# Shaping an antibody to fit MftB

How do you cover a greasy patch of protein that is studded with charges? This site on the bacterial mycofactocin biosynthesis chaperone MftB mixes tryptophans, methionines and leucines with lysines and a histidine. A binder has to shield the nonpolar surface from water without leaving polar groups buried and unpaired.

All binding effects described here, like the structures behind them, are computed predictions rather than laboratory measurements.

The target: MRSESVCLLNEGVQVRSERFGLLFYDYRGPRLYFLPTKDLIKDHFFNGKHTVSNLIEYICAKHREWPCLMVKKWLNHALDMLEGKGLIYEQSVC

The starting antibody Fv: VH: EVQLVQSGAEVKKPGASVKVSCKASGYDFLMYNIHWVRQAPGQGLEWIGYIDIFLGDKTYARKFQGRVTMTADTSTSTVYMELSSLRSEDTAVYYCARSDVFLPVKFDYWGQGTLVTVSS VL: DVQVTQSPSSLSASVGDRVTITCRSSQSLLEQFINDDLSWYLHKPGKAPQLLIYEVSNRASGVPDRFSGSGSGTDFTLTISSLQPEDFATYYCQQYYGFLYTFGQGTKVEIK

Predicted structure:
């Protein structure tokens, strides 16, 4: 149920918005990871106040030239990568 | 299967331009960046730049800024690299390679290479 | 601009030898974190380069387990635990920083 989920940082992880994407700091490693997402995902998305579907709708409204199905696929791929690296986890909202 | 198929060898004179194509198949073209890398005779690998197909962004190595243009045609899943103002030192084999947009150092599939010869 | 220097420039070894190639980056002297944006490639004449290791230590699909990568900060190592005849090639490290990619100058491995 990813579209009705929020994404949260794992303990010991911080994120910062940069001009060309998101920079993750993982103090558990320690390590850095840069996700090249431009301004499409803001660092505050990971505070758990917006669902994945909220972000998809936002990106699609901002970029009407992109097929929204492709935005969904692109975003899910980004989030799956972050989760696979242990940087975020998903939490259902209901 | 993933394939990157490049256009054939080119022979050019100094001052001319060359346009090399790289046709992708077997994967989701929008989800991967395409890089260009060359190797001159007796030299190492040299990164030229990349294009982000989905976002439309392009980044070129400083050495090539102003001489290289990368474009993509999503209807044919093809990337083009055009190098202008050719010099003899641009003689090289030119490769395209893909990377996952979120795994920038993983160039897992490469084209077969295109020999570009610049001779006076 | 990141500079990436490989060592040695060339080496000769026998089948079965352990081979170590190092890669040094100029950029992370002030960083407190492990930099994962480094990979290793194998290149033979007349063939396209082949990915061996990505993100420092992850073997690419189909790469034999005799190849391993390690390192952190500015110093990174590719190790071939038991050199095989097919391992004659030139090896390149590659680093990503600030949207730019840099290959090391290469290390030619010759088998006696």

Antibody residues carry H: for the heavy chain or L: for the light chain and are numbered sequentially along each. Target residues have no prefix. Each design modifies the best one so far, called the template.

## Design 1: H:Phe54, H:Asp100 and H:Leu103

The changes are H:phenylalanine 54 to alanine, H:aspartate 100 to glutamine and H:leucine 103 to tyrosine. H:Phe54 rests against Trp66, Met70, Val71 and Trp74, H:Asp100 hydrogen-bonds to His77, and H:Leu103 touches Met81.

Relative to the template, this design is predicted to bind far worse. No reliable pose emerges. Removing the H:Phe54 ring plausibly leaves a hydrophobic gap, though any of the changes could contribute.

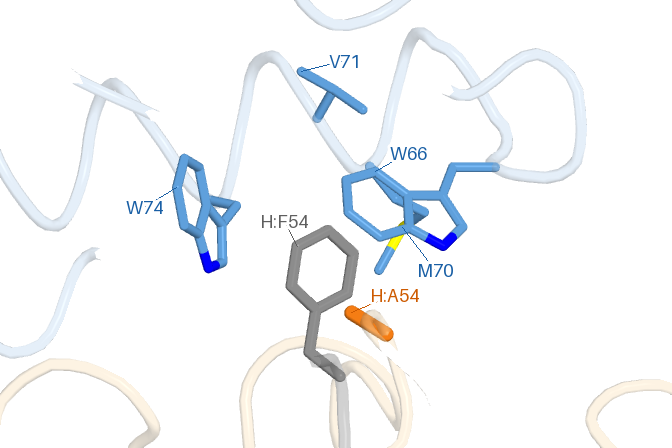
H:phenylalanine 54 to alanine beside Trp66, Met70, Val71 and Trp74, with the old side chain gray, the new one orange and target residues blue. These views use one predicted model apiece and draw its polar contacts as dashes; the text goes by what most predictions agree on, which may be fewer bonds.

## Design 2: H:Asp100 and L:Phe99

This design changes H:aspartate 100 to valine and L:phenylalanine 99 to tryptophan. The aspartate pairs with His77, while the phenylalanine meets Phe20 and Phe34.

In predicted binding, the pair makes the antibody far inferior to the template. Its placement becomes uncertain. Valine's side chain cannot hydrogen-bond and tryptophan may be too bulky, but their effects cannot be separated.

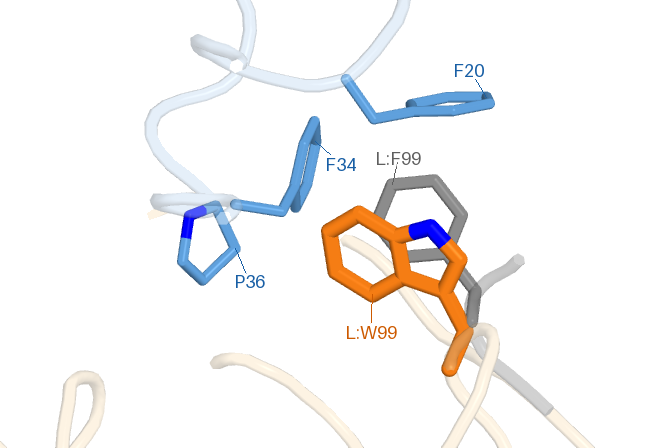
L:phenylalanine 99 to tryptophan, with Phe20, Phe34 and Pro36.

## Design 3: L:Ile34

The change is L:isoleucine 34 to leucine, at a position that only grazes the target's Leu32.

The variant seems, as modelled, to bind less strongly than the template. The leucine finds no lasting contact. L:Phe33 gains Phe34, but H:Phe102 loses its backbone hydrogen bond to Tyr33, suggesting an indirect cost.

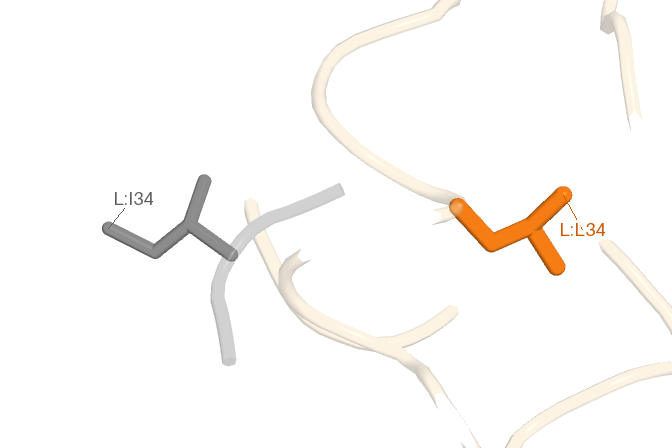
L:isoleucine 34 to leucine, with the old binder overlaid on the new pose and no target residue close enough to draw.

## Design 4: H:Met31 and H:Leu55

The changes are H:methionine 31 to leucine and H:leucine 55 to phenylalanine. H:Met31 lies against Trp74, and H:Leu55 against Lys38 and Trp66.

Compared with the template, this design is expected to bind better, and both changes carry forward. The old contacts persist, while H:Leu31 adds His77 and H:Phe55 reaches Leu40 and Trp74. Fuller coverage around the tryptophans probably helps, although neither change is tested alone.

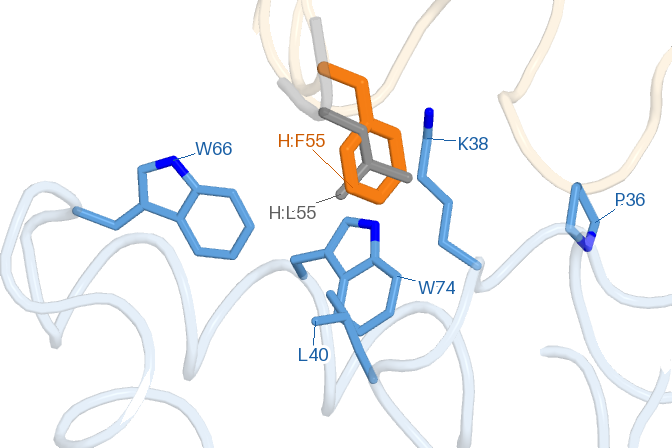
H:leucine 55 to phenylalanine, with Lys38, Leu40, Trp66 and Trp74.

## Design 5: H:Leu103 and L:Phe33

Here H:leucine 103 to phenylalanine accompanies L:phenylalanine 33 to leucine. In the current template, H:Leu103 touches Met81, and L:Phe33 touches Leu23 and Leu32.

For modelled binding, these changes leave the antibody inferior to the template. H:Phe103 keeps Met81 and adds Lys85, while L:Leu33 retains only Leu32. Packing also disappears between H:Asp100 and His77 and between H:Phe102 and Trp74, so the heavy-chain loop may sit less snugly.

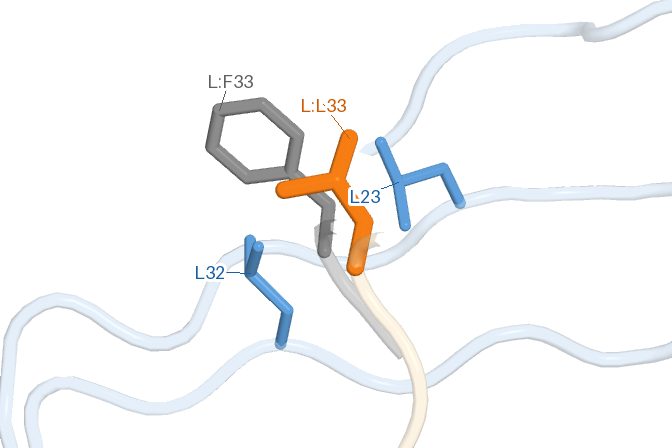
L:phenylalanine 33 to leucine, with Leu23 and Leu32.

## Design 6: H:Phe54, H:Asp57 and H:Phe102

This design changes H:phenylalanine 54 to histidine, H:aspartate 57 to glycine and H:phenylalanine 102 to leucine. H:Phe54 covers Trp66, Met70 and Trp74, and H:Asp57 forms a salt bridge with Lys38. H:Phe102 nestles among Leu35, Pro36, Trp74, His77, Ala78 and Met81, its backbone bonded to Tyr33.

The prediction suggests that this variant binds far less strongly than the template. It has no dependable pose. Losing both phenyl rings and a charge pair probably removes too much support.

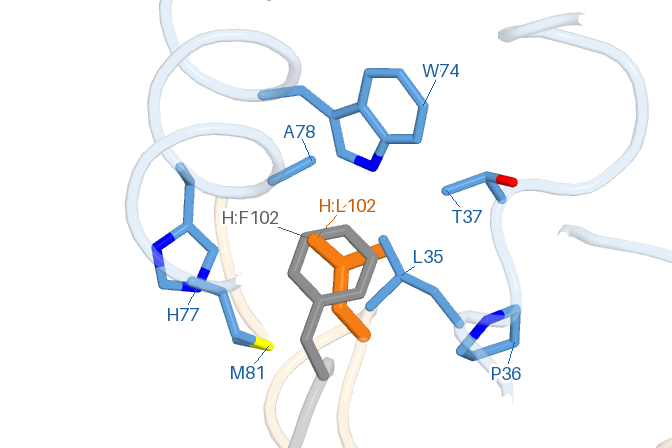
H:phenylalanine 102 to leucine, with Leu35, Pro36, Trp74, His77 and Met81.

## Design 7: H:Asp100 and H:Phe102

The changes are H:aspartate 100 to asparagine and H:phenylalanine 102 to aspartate. They replace the hydrogen-bond partner of His77 and the ring lodged among Leu35, Trp74 and Met81.

Against the template, computed binding is far worse, with no trustworthy placement. Burying a carboxylate in a largely nonpolar pocket is a likely penalty, though the asparagine may also matter.

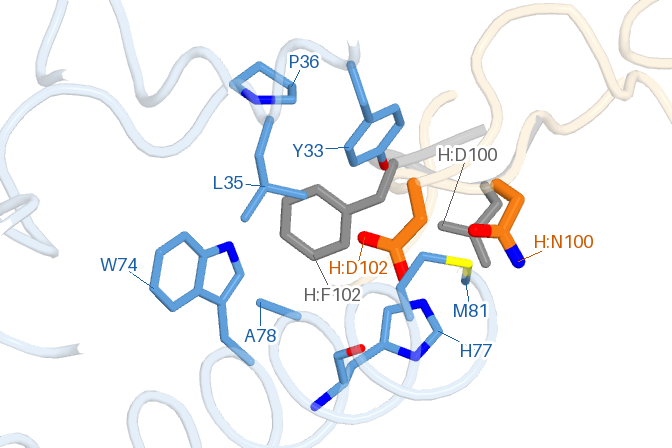
H:phenylalanine 102 to aspartate and H:aspartate 100 to asparagine, overlaid on the earlier pose near Tyr33, Leu35, Trp74, His77 and Met81.

## Design 8: H:Leu30

The change is H:leucine 30 to phenylalanine. The leucine leans on Met70 in a target helix.

In terms of predicted binding, this makes the antibody superior to the template, which it replaces. H:Phe30 keeps Met70 and adds Lys73. Lysine has a long hydrocarbon stem, which plausibly gives the broader ring more surface to cover.

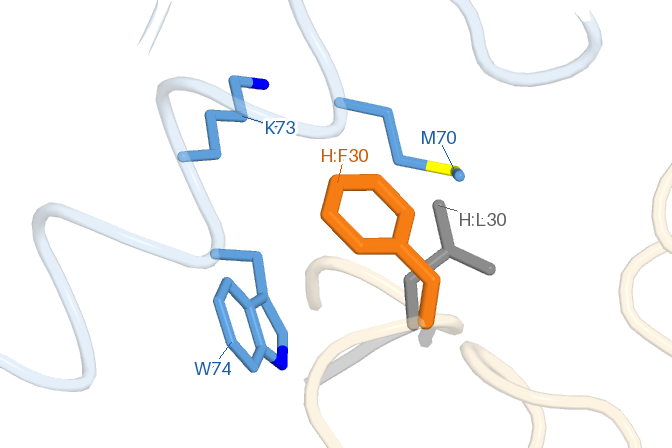
H:leucine 30 to phenylalanine, with Met70, Lys73 and Trp74.

## Design 9: H:Leu103 and L:Ile34

This design combines H:leucine 103 to glutamate with L:isoleucine 34 to leucine. H:Leu103 touches Met81, while L:Ile34 has no consistent target partner.

The modelled variant appears to bind less strongly than the template. H:Glu103 still meets Met81, and L:Leu34 just brushes Leu32. A charge beside methionine may be unfavorable, but this pairing cannot isolate the cause.

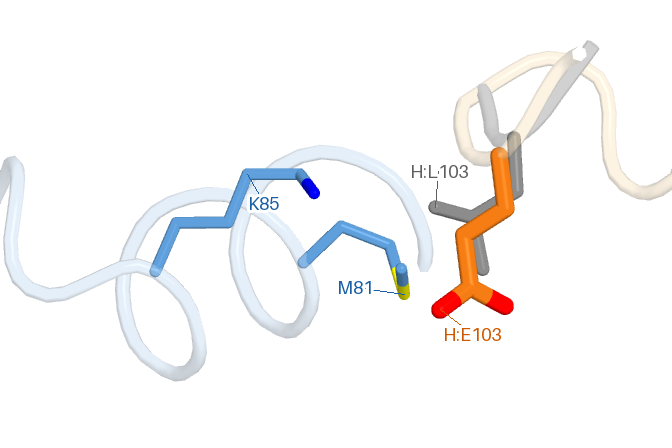
H:leucine 103 to glutamate, with Met81 and Lys85.

## Design 10: H:Leu103

Now H:leucine 103 to glutamate appears alone, again replacing the leucine against Met81.

Relative to the template, it is predicted to bind worse. The Met81 contact survives and H:Phe55 gains Thr37, but the backbone bond from H:Phe102 to Tyr33 is lost. Glutamate is probably a poorer match for methionine and may unsettle the loop.

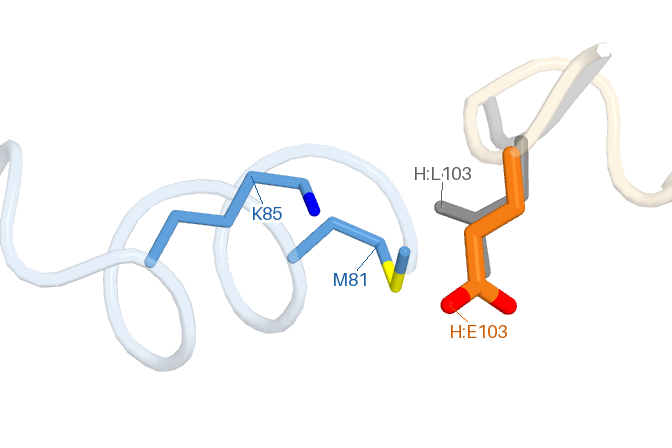
H:leucine 103 to glutamate, beside Met81 and Lys85.

## Design 11: H:Leu31, H:Asp57 and H:Phe102

The changes are H:leucine 31 to arginine, H:aspartate 57 to glutamate and H:phenylalanine 102 to valine. H:Leu31 touches Trp74 and His77, H:Asp57 pairs with Lys38, and H:Phe102 fills the pocket between Leu35 and the helix.

For expected binding, this combination is far inferior to the template. Its pose is too uncertain to read. Valine may underfill the pocket, and arginine brings positive charge toward a lysine-rich site, but no single change can be blamed.

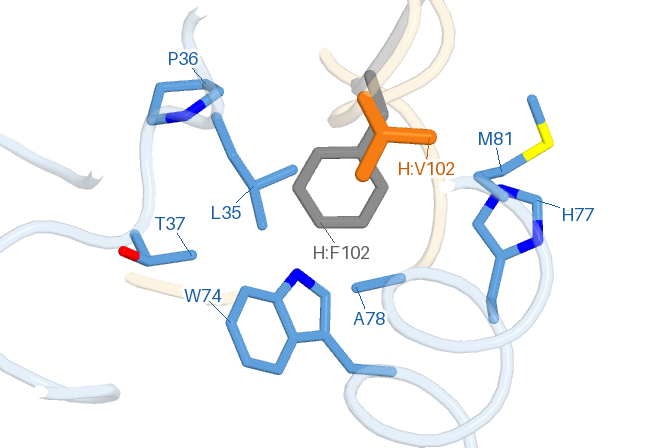
H:phenylalanine 102 to valine, with Leu35, Pro36, Trp74, His77 and Met81.

## Design 12: H:Val101, L:Gln32 and L:Ile34

This design changes H:valine 101 to glutamine, L:glutamine 32 to leucine and L:isoleucine 34 to leucine. The valine skims Pro36 and His77, and neither light-chain residue holds a target contact.

It seems from the prediction that the variant binds more strongly than the template, and all three changes carry forward. H:Gln101 hydrogen-bonds to Trp74, H:Phe55 and H:Phe102 gain Thr37, and the new leucines find no stable partner. The hydrogen bond is an attractive but unproven explanation. L:Leu34, unfavorable alone in design 3, may simply be a passenger.

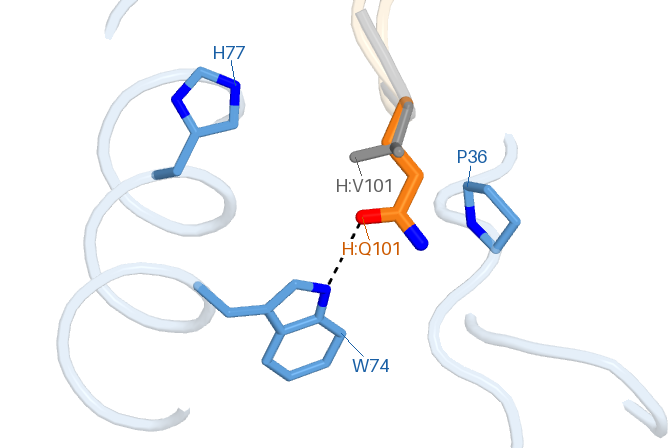
H:valine 101 to glutamine, with Pro36, Trp74 and His77.

## Design 13: H:Phe54

The change is H:phenylalanine 54 to leucine, replacing the ring that spans Trp66, Met70 and Trp74.

Compared with the template, this is computed to bind far worse. Leucine keeps Met70 and Trp74 but loses Trp66. Nearby, H:Phe30 trades Lys73 for Pro67, H:Leu31 trades His77 for Lys73, H:Phe55 loses Thr37, and H:Asp52 gains a salt bridge to Lys38. Hydrophobicity alone appears insufficient here, and the ring's shape may keep neighboring residues aligned.

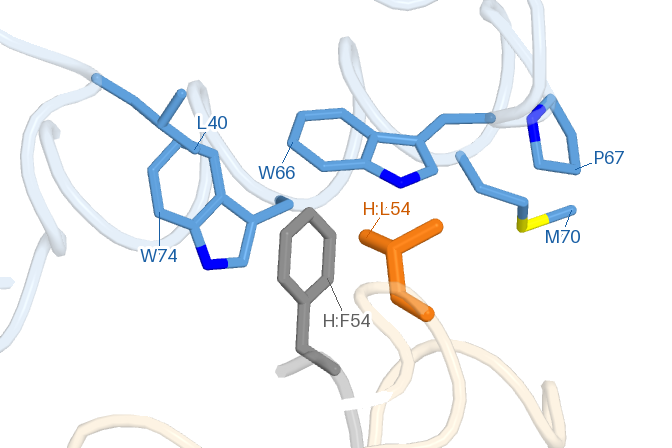
H:phenylalanine 54 to leucine, with Leu40, Trp66, Pro67, Met70 and Trp74.

## Design 14: H:Gln101

The change is H:glutamine 101 to phenylalanine. The glutamine hydrogen-bonds to Trp74.

In predicted binding, the result is inferior to the template. H:Phe101 contacts Leu35, Pro36, Trp74, His77 and Ala78, all partners of H:Phe102 in the template. That neighbor now rests against Tyr33, Phe34 and Leu82, losing Pro36, Thr37 and its backbone bond to Tyr33. The rings apparently compete for one pocket, at the expense of hydrogen bonds.

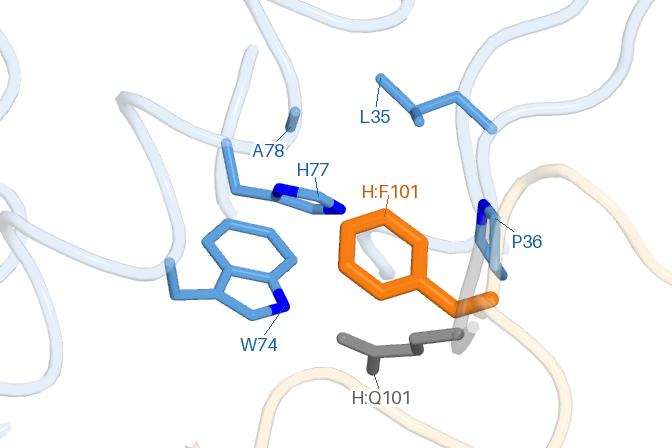
H:glutamine 101 to phenylalanine, with Leu35, Pro36, Trp74, His77 and Ala78.

## Design 15: L:Tyr97

The change is L:tyrosine 97 to aspartate, at a position with no persistent target contact.

As modelled, the variant seems to bind less strongly than the template. The aspartate does not engage the target either, so the contacts leave this result unexplained.

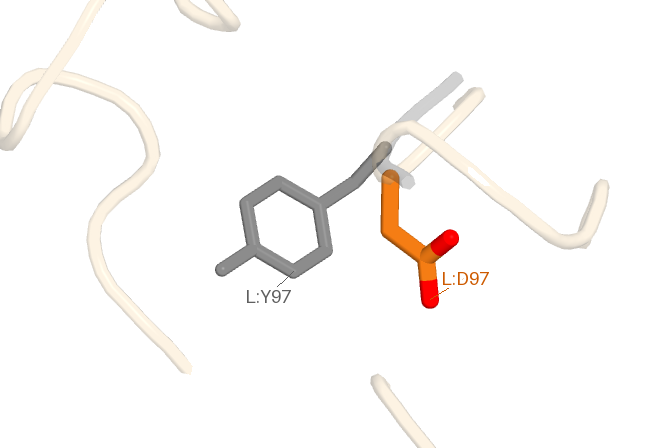
L:tyrosine 97 to aspartate, with no target residue close enough to draw.

## What MftB wants from a binder

Design 12 is the best overall, with a confidently modelled interface and far better predicted binding than the start. It carries H:Phe30, H:Leu31, H:Phe55, H:Gln101, L:Leu32 and L:Leu34.

Its sequence: VH: EVQLVQSGAEVKKPGASVKVSCKASGYDFFLYNIHWVRQAPGQGLEWIGYIDIFFGDKTYARKFQGRVTMTADTSTSTVYMELSSLRSEDTAVYYCARSDQFLPVKFDYWGQGTLVTVSS VL: DVQVTQSPSSLSASVGDRVTITCRSSQSLLELFLNDDLSWYLHKPGKAPQLLIYEVSNRASGVPDRFSGSGSGTDFTLTISSLQPEDFATYYCQQYYGFLYTFGQGTKVEIK

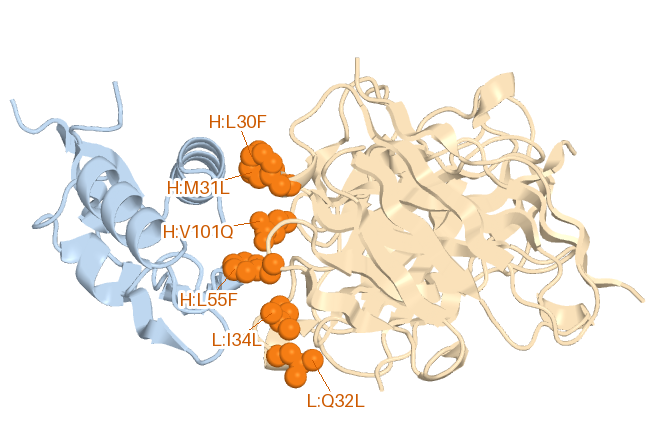
The final complex, with the target pale blue, the binder pale orange and side chains that differ from the start as orange spheres.

The predictions favor an aromatic heavy-chain core: H:Phe54 and H:Phe55 against Trp66 and Trp74, and H:Phe102 between strand and helix, its backbone bonded to Tyr33. H:Phe30 extends the coverage over Met70 and Lys73, while leucines suit H:31 and H:103. From the light chain, L:Phe33 and L:Phe99 meet the target's Leu32 and Phe34.

Around that core, the favored design pairs up polar groups. H:Asp100 and H:Gln101 hydrogen-bond to His77 and Trp74, while H:Asp28, H:Asp57 and L:Glu55 form salt bridges with Lys73, Lys38 and Lys85, respectively.

The predictions argue against shrinking H:Phe54, placing an acid at H:103 or L:97, or adding a competing ring at H:101. They also favor keeping H:Asp100 and H:Phe102, although these are only ever replaced alongside other changes. Extra bulk looks most useful where it extends the packing without displacing a well-seated neighbor.